Substitutions in a minibinder against a DUF4468 protein

The starting design is a helical minibinder of 94 residues, set against a DUF4468 domain-containing protein from Aureispira. Its first two helices and the loop between them form the contact surface.

Target sequence: MKFIFVFTALLLLQQTIHAQNSDYVIDINDRKIYGTVILNTPAINSSQISFKDQSGVVKKYRPDEIKSWSRGNLIYETKFYALGKRKGFSVFMLRLTPERGKCHLYEYYNTSGDMGYTQTFLEKDKKMTEVDYGRFRKQMAEYFKDNKELSEAISKKKYKKRDLLTIIELYNEWREYLWK

Starting binder: MKKKVSERDERLFFRVKKGFAQVKRIVKQGEGVDDENIIRFLKQLERRLERMLERAKKSGDDDPEYIKDVIELLIEVRDFRVSVEERAKRRRRR

Co-folded model of the target and the binder:
């Protein structure tokens, strides 16, 4: 009974801490600035955000003006988008993986065509590679081939498209082990 | 011809599914979300799904799993939009 009361109190405290200004922007100089992020549609969030600083001033940031922003557990990072037919430009991509790790997963909501759509990217060693879901098994087995066991498991259909985060977590745990 | 239309709609279906997943993550952040823009975005996804369903029914496409998948997603998107509209009403009363 006493443990349940303490657990409930901790949950309430967590919600109070979460309600404080935990949102932030990371500027070009790697400074973290706390405030409030106002979220919008995926299309708008990929190209700008409204951020209210602690003095109450609201500013809009474009991707080339900051390195990253966060709302709650959502982390967006500025990336250079050069895939396709045009000269590249900076965009905000949603990072789906923890900050720690050698391989990251991003989503970008692309609005350059008649219809918006989500592109998925892997990043290792500062190189972005778009995920081709039509060739998922073959692409991922090749992409993660330095981990022979993981690559073979992917080839043998142990993992589906929805397991991509799990694949990345396994890969990152293995890579961290090697570097120790 | 029939195969070409089906492949186009399959790509569109996947795009709607991914867009819906992204907007669900956004709405789940709670306050500080532009609910009116979100509602408009969700209505656009519904319209796309409705057009896909209409095309499948008119073409005589006999792929019942595709039709089932489109209907299920349409219901899910529609229910989610209603929940966002209800949340927006509560916030206006405060």
């Amino acid at each position: 009974m006493k443990f349940i009361f303490v657990f409930t109190a901790l949950l309430l405290l967590q919600q109070t801490i979460h309600a404080q200004n935990s949102d932030y922007v990371i500027d070009i100089n790697d400074r973290k600035i706390y405030g409030t992020v106002i979220l919008n549609t995926p299309a708008i969030n990929s190209s700008q955000i409204s951020f209210k600083d602690q003095s109450g001033v609201v500013k809009k940031y474009r991707p080339d003006e900051i390195k990253s922003w966060s709302r709650g557990n959502l982390i967006y990072e500025t990336k250079f988008y050069a895939l396709g037919k045009r000269k590249g430009f900076s965009v905000f991509m949603l990072r789906l993986t923890p900050e720690r790790g050698k391989c990251h997963l991003y989503e970008y909501y692309n609005t350059s065509g008649d219809m918006g759509y989500t592109q998925t990217f892997l990043e290792k060693d500062k190189k972005m590679t778009e995920v081709d879901y039509g060739r998922f098994r073959k692409q991922m087995a090749e992409y993660f081939k330095d981990n022979k066991e993981l690559s073979e498991a992917i080839s043998k259909k142990k993992y589906k498209k929805r397991d991509l985060l799990t694949i990345i977590e396994l890969y990152n745990e293995w890579r961290e082990y090697l570097w120790k | 011809m029939k195969k070409k239309v089906s492949e186009r709609d399959e790509r569109l279906f996947f795009r709607v599914k991914k867009g819906f997943a992204q907007v669900k993550r956004i709405v789940k952040q709670g306050e500080g979300v532009d609910d009116e823009n979100i509602i408009r975005f969700l209505k656009q996804l519904e319209r796309r799904l409705e057009r896909m369903l209409e095309r499948a029914k008119k073409s005589g496409d006999d792929d019942p799993e595709y039709i089932k998948d489109v209907i299920e997603l349409l219901i899910e998107v529609r229910d989610f939009r209603v929940s966002v509209e209800e949340r927006a009403k509560r916030r206006r009363r405060r």

Binder helix 1 lies across the target's Pro42 and a set of strands bearing Glu107, Tyr109 and Thr118. The loop runs alongside target Leu39 and Arg71, and helix 2 meets target Asn40, Thr41 and Met115. All structures and binding changes here come from computer prediction, not from laboratory measurement. Each mutant is made from the running best, initially the starting design, and compared with it.

The first mutant combines G19F and D79A. Binder Gly19, in helix 1, grazes target Pro42, Tyr109 and Thr118, while Asp79, in helix 3, has no steady target contact. The modelled interaction gets much weaker, and the binder finds no reliable placement. Either the added ring or a disturbance of the binder's own fold could be responsible.

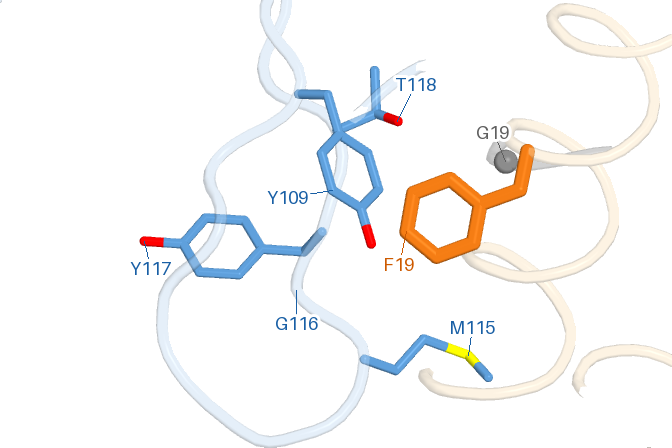
G19F near target Tyr109 and Thr118, with the old side chain gray, the new one orange and target residues blue. Here and below, any dashes link polar atoms that lie close in one sampled model; the text follows the consensus of the predictions, so the two can differ.

Next come N37S and R48Y in helix 2. Binder Asn37 packs against and hydrogen-bonds to target Asn40, and Arg48 rests on target Met115. The result is a large predicted loss, with no trustworthy pose. Serine may be too short to reach Asn40, or tyrosine too rigid to replace arginine.

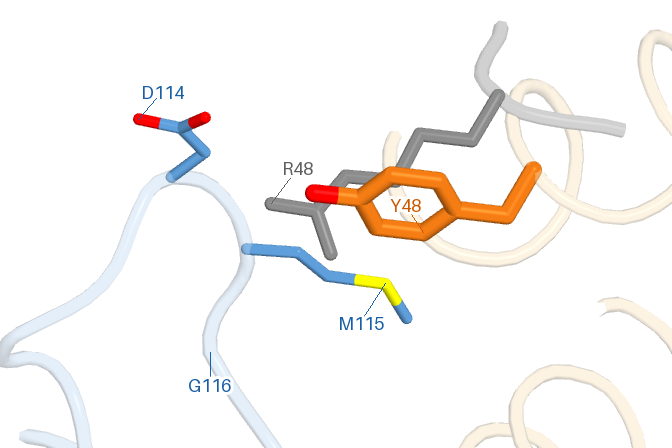
R48Y beside target Asp114, Met115 and Gly116.

F14M and Q22Y both alter helix 1. Binder Phe14 has no steady contact, whereas Gln22 touches target Pro42 and Tyr109 and hydrogen-bonds to Glu107 and Thr118. Predicted binding falls sharply and the pose becomes uncertain. Suspicion falls on Tyr22, since a bulky ring is unlikely to reproduce the amide's hydrogen bonds.

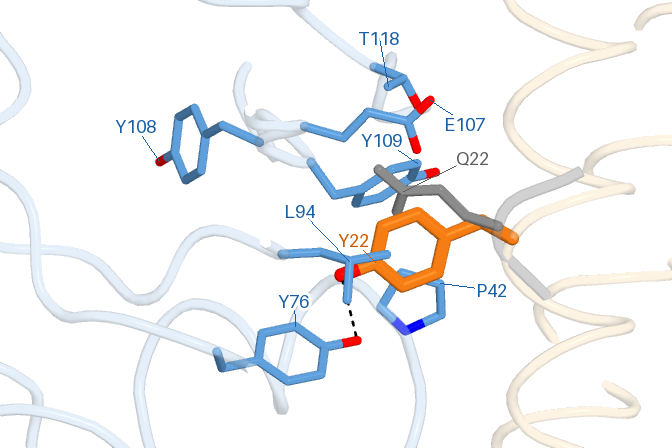
Q22Y among target Pro42, Glu107, Tyr109 and Thr118.

G32K is paired with N37P. Binder Gly32, in the loop, hydrogen-bonds through its backbone to target Leu39 and Arg71, and Asn37 engages Asn40. The modelled interaction is far weaker, without a dependable pose. Lysine brings positive charge near Arg71, and proline gives up the side-chain hydrogen bond, so either could hurt.

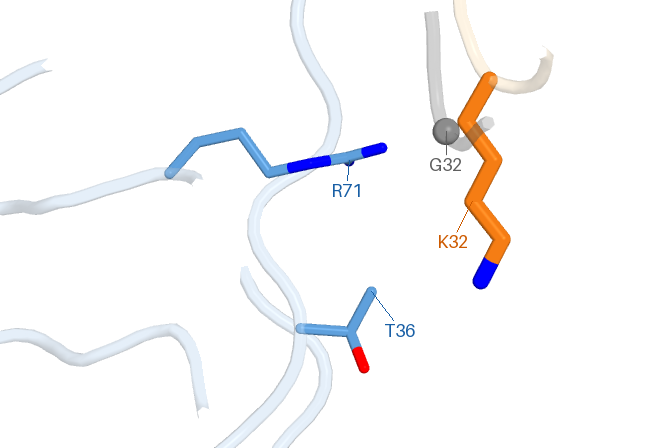
G32K beside target Thr36 and Arg71.

The following mutant carries D34E and S59N. Binder Asp34, in the loop, makes a backbone hydrogen bond with target Leu39 and both touches and hydrogen-bonds to Asn40; Ser59, in helix 2, lies off the interface. The modelled interaction gets stronger, and this becomes the running best. Glu34 keeps the backbone bond and loses the hydrogen bond to Asn40, but packs against both Asn40 and target Ile38. Its extra reach may explain the gain, though Asn59, still out of contact, could act indirectly.

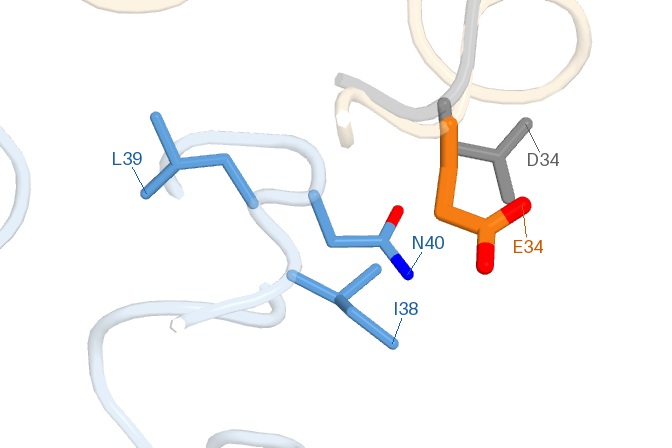
D34E alongside target Ile38, Leu39 and Asn40.

R25A and E34M follow. Binder Arg25, in helix 1, lies on target Leu94 and forms a salt bridge with Glu107, while Glu34 lies on Ile38 and Asn40. Predicted binding is about level, so the running best stays. Met34 keeps the glutamate's contacts, Ala25 only brushes target Leu74, and binder Gly32 loses its bond to Arg71. Unless the effects cancel, neither this salt bridge nor the charge at position 34 seems essential.

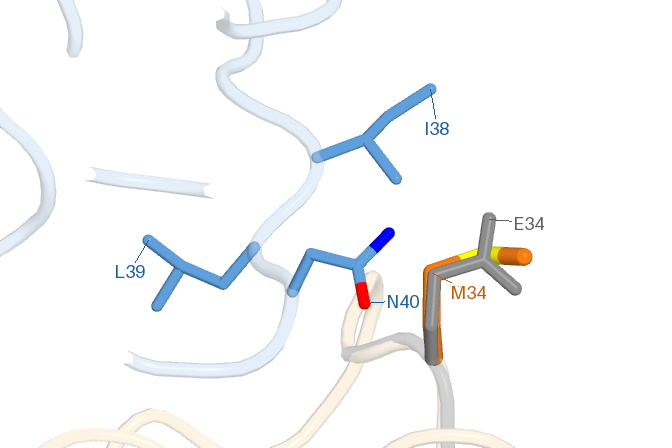
E34M alongside target Ile38, Leu39 and Asn40.

F14M now comes with E31Q. In the running best, binder Phe14 touches target Tyr133, and loop residue Glu31 bonds through its backbone to Arg71. The modelled interaction is essentially unchanged, and neither substitution is kept. Met14 touches Tyr133 and target Lys161, and Gln31 retains the backbone bond, which needs no particular side chain. Early helix 1 gains contacts, while binder Lys18 loses its salt bridge to Glu107. This tolerance of Met14 points further to Q22Y as the cause of the earlier loss.

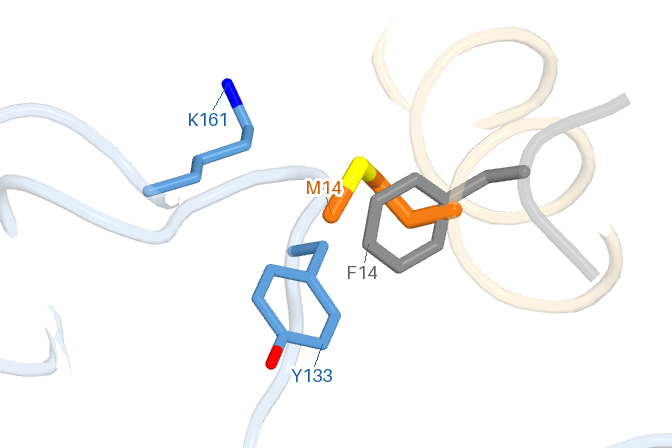
F14M near target Tyr133 and Lys161.

I26V and F41Y change two hydrophobic residues. Binder Ile26, in helix 1, covers target Leu39 and Pro42, and Phe41, in helix 2, covers Thr41, Pro42 and Tyr109. A large predicted loss follows, and no convincing pose remains. Removing a carbon and adding a hydroxyl are small changes, which suggests a close fit around Pro42 for at least one of these residues.

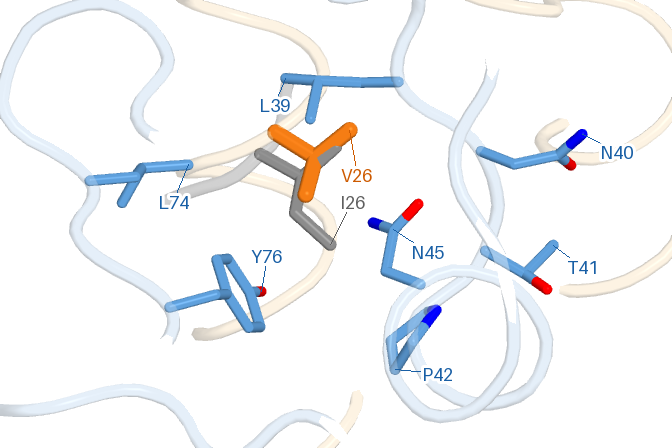
I26V near target Leu39, Pro42 and Leu74.

Q22N and I38V each shorten a side chain. Binder Gln22 touches target Pro42 and hydrogen-bonds to Glu107, and Ile38, in helix 2, sits on Thr41. The modelled interaction weakens greatly, leaving the placement unresolved. Asparagine may fall short of Glu107, or valine may leave a gap over Thr41.

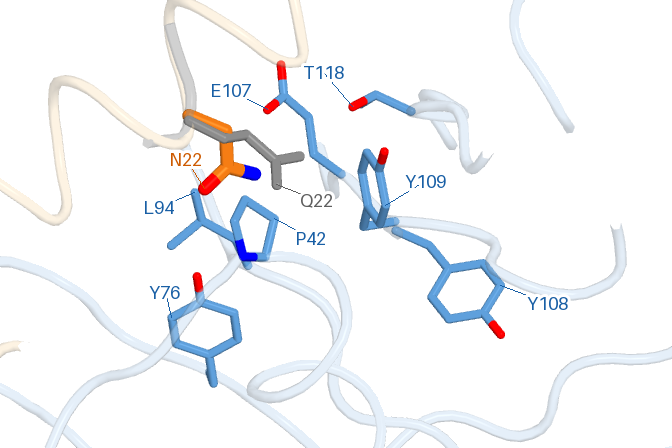
Q22N among target Pro42, Glu107 and Tyr109.

Next are R15Y and G32D. Binder Arg15, in helix 1, lies against target Tyr117, and Gly32 makes its backbone bonds to Leu39 and Arg71. This pair brings a predicted gain and is carried forward. Tyr15 stays on Tyr117, while Asp32 preserves the backbone bonds and adds packing on target Thr36 and Ile38. Aromatic contact and a negative charge near Arg71 could both help, but their shares cannot be separated.

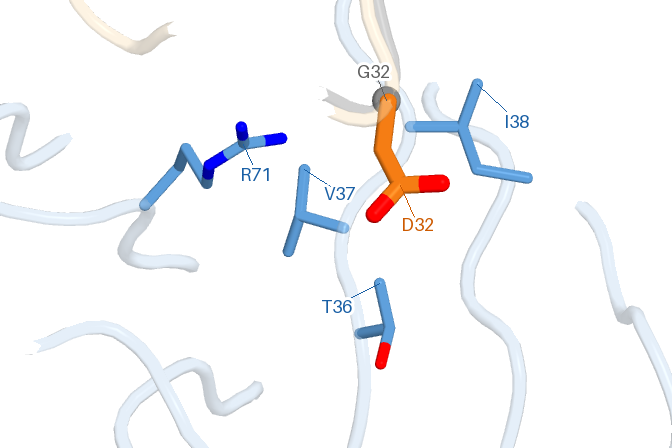
G32D beside target Thr36, Ile38 and Arg71.

I38F and R48H return to helix 2. Binder Ile38 sits on target Thr41, and Arg48 now both touches Met115 and hydrogen-bonds to the backbone of Gly116. Predicted binding drops steeply, with no settled pose. Phenylalanine may crowd Thr41, and histidine probably lacks the reach for Gly116.

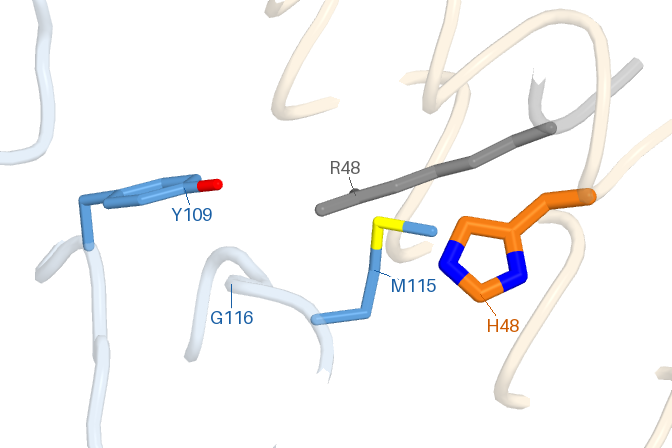
R48H near target Tyr109, Met115 and Gly116.

K18E and N37D both introduce acids. Binder Lys18, in helix 1, forms a salt bridge with target Glu107 and touches Thr118, and Asn37 bonds to Asn40. The modelled interaction becomes much weaker, and the binder cannot be placed with confidence. Glu18 would face a like charge, plausibly worse than merely losing a salt bridge, while Asp37 can no longer donate a side-chain hydrogen bond.

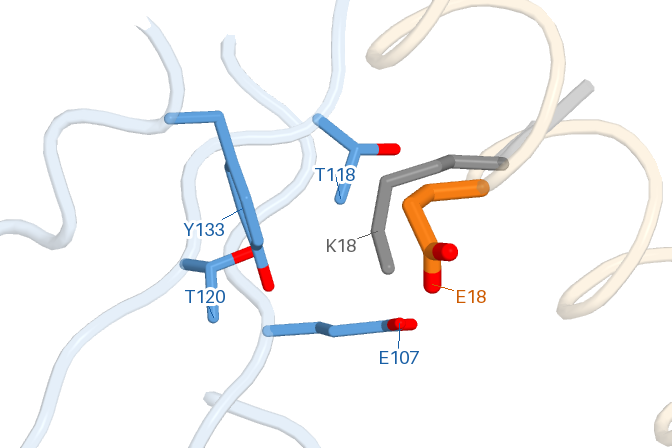
K18E near target Glu107, Thr118 and Thr120.

L12E and K28A lie in helix 1. Binder Leu12 touches target Met115, and Lys28 has no steady partner on the target. The modelled interaction strengthens, making this the running best. Glu12 only skims Met115 and Ala28 stays out of contact, so the contacts do not explain the gain.

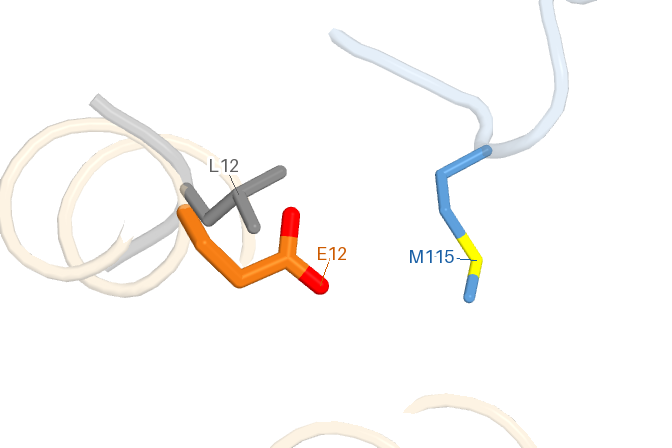
L12E beside target Met115.

G19F is now paired with R87L. Binder Gly19 still grazes target Pro42, Tyr109 and Thr118, and Arg87, in helix 3, makes no steady contact. Predicted binding holds about even, and the running best is retained. Phe19 packs against those residues plus target Gly116 and Tyr117, while Leu87 brushes the target's N-terminal stretch. Binder Gln22 trades Glu107 for hydrogen bonds to Tyr76 and Tyr109, and Phe41 leaves Tyr109. The ring apparently fits by displacing other contacts, so its bulk alone seems not to explain the first mutant's loss.

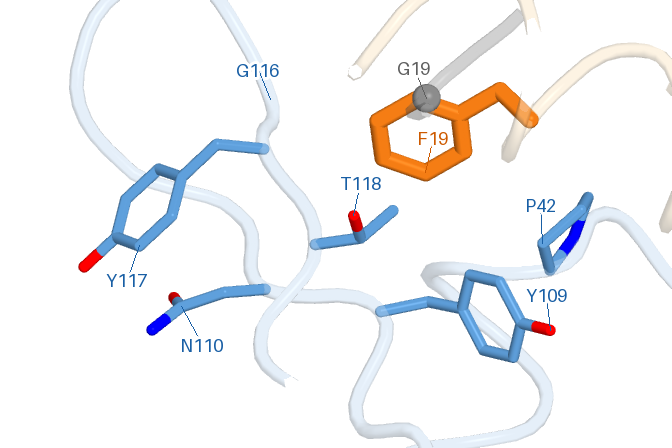
G19F among target Pro42, Tyr109, Tyr117 and Thr118.

F14I comes with D32I. Binder Phe14 touches target Tyr133, and Asp32 touches Thr36 while bonding through its backbone to Leu39 and Arg71. The predicted loss is large. Ile14 has no steady contact. Ile32 packs on target Ile38 and Arg71 and keeps the Leu39 bond, but the backbone bonds from binder positions 31 and 32 to Arg71 both disappear. A branched side chain may distort the loop, though losing Tyr133 could also matter.

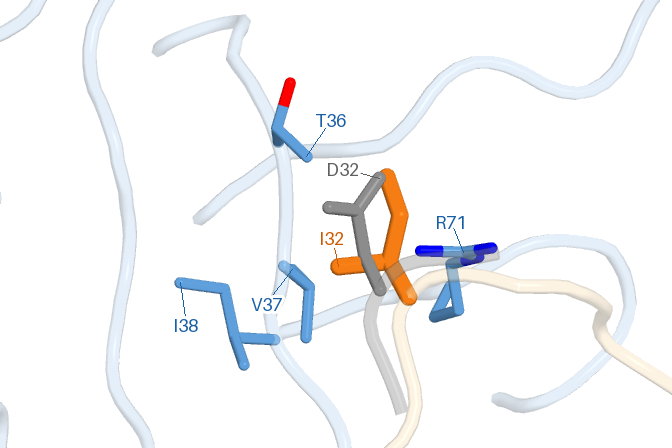
D32I beside target Thr36, Ile38 and Arg71.

G19W and D32M replace binder Gly19, lightly touching target Pro42, Tyr109 and Thr118, and Asp32, lying against Thr36, Leu39 and Arg71. The modelled interaction gets far weaker. Met32 keeps the backbone bonds and touches Thr36 and Ile38. Trp19 packs on target Tyr109 and Met115 through Tyr117 and hydrogen-bonds to Thr118, but binder Gln22 and Arg25 both lose Glu107, and Phe41 loses Tyr109. Tryptophan may push its neighbours too far, or the missing negative charge at position 32 may be costly.

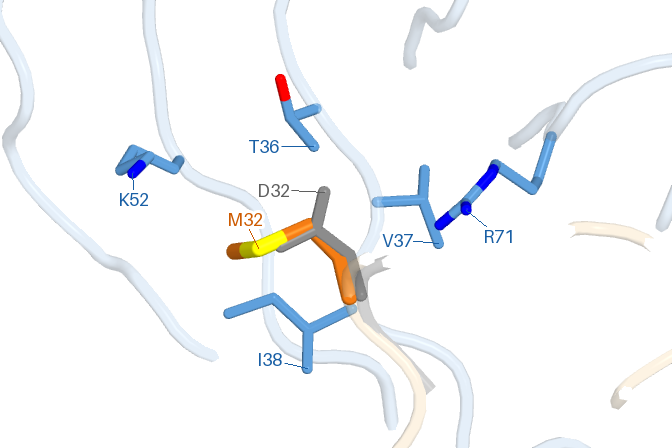
D32M beside target Thr36, Ile38 and Arg71.

The best design overall carries L12E, R15Y, K28A, G32D, D34E and S59N. It has a confidently modelled interface and a large predicted gain over the start.

Final binder: MKKKVSERDEREFFYVKKGFAQVKRIVAQGEDVEDENIIRFLKQLERRLERMLERAKKNGDDDPEYIKDVIELLIEVRDFRVSVEERAKRRRRR

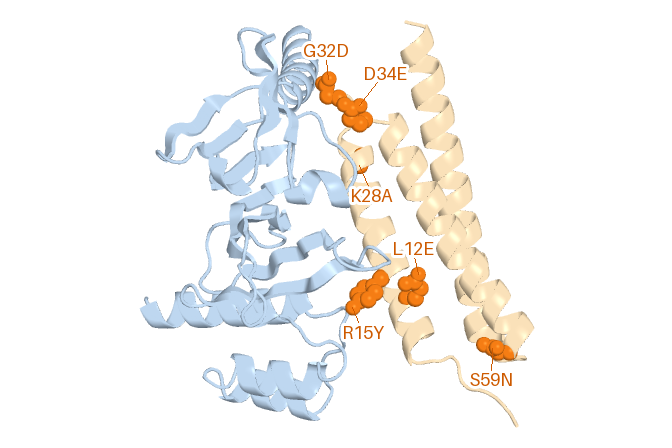
The final complex, target pale blue and binder pale orange, with side chains that differ from the start as orange spheres.

Because substitutions came in pairs, the preferences at single positions are inferences. The predictions favor a close-fitting hydrophobic core of binder Val23, Ile26, Ile38 and Phe41 over target Leu39, Thr41 and Pro42. They favor Gln22 and a positive Lys18 facing target Glu107, with Arg25 more dispensable, along with Asn37 against Asn40 and the long Arg48 reaching Met115 and Gly116. Tyrosine appears to suit position 15 against target Tyr117, and phenylalanine or methionine position 14 against Tyr133.

In the loop, they favor intact backbone bonds to target Leu39 and Arg71, aspartate at position 32, and a long side chain such as glutamate or methionine at 34. They argue against resizing Gln22 or Ile38, replacing Asn37 or Arg48, placing an acid opposite Glu107, and putting lysine or a hydrophobic residue at 32. Glycine suffices at position 19, where larger rings add contacts without any predicted gain.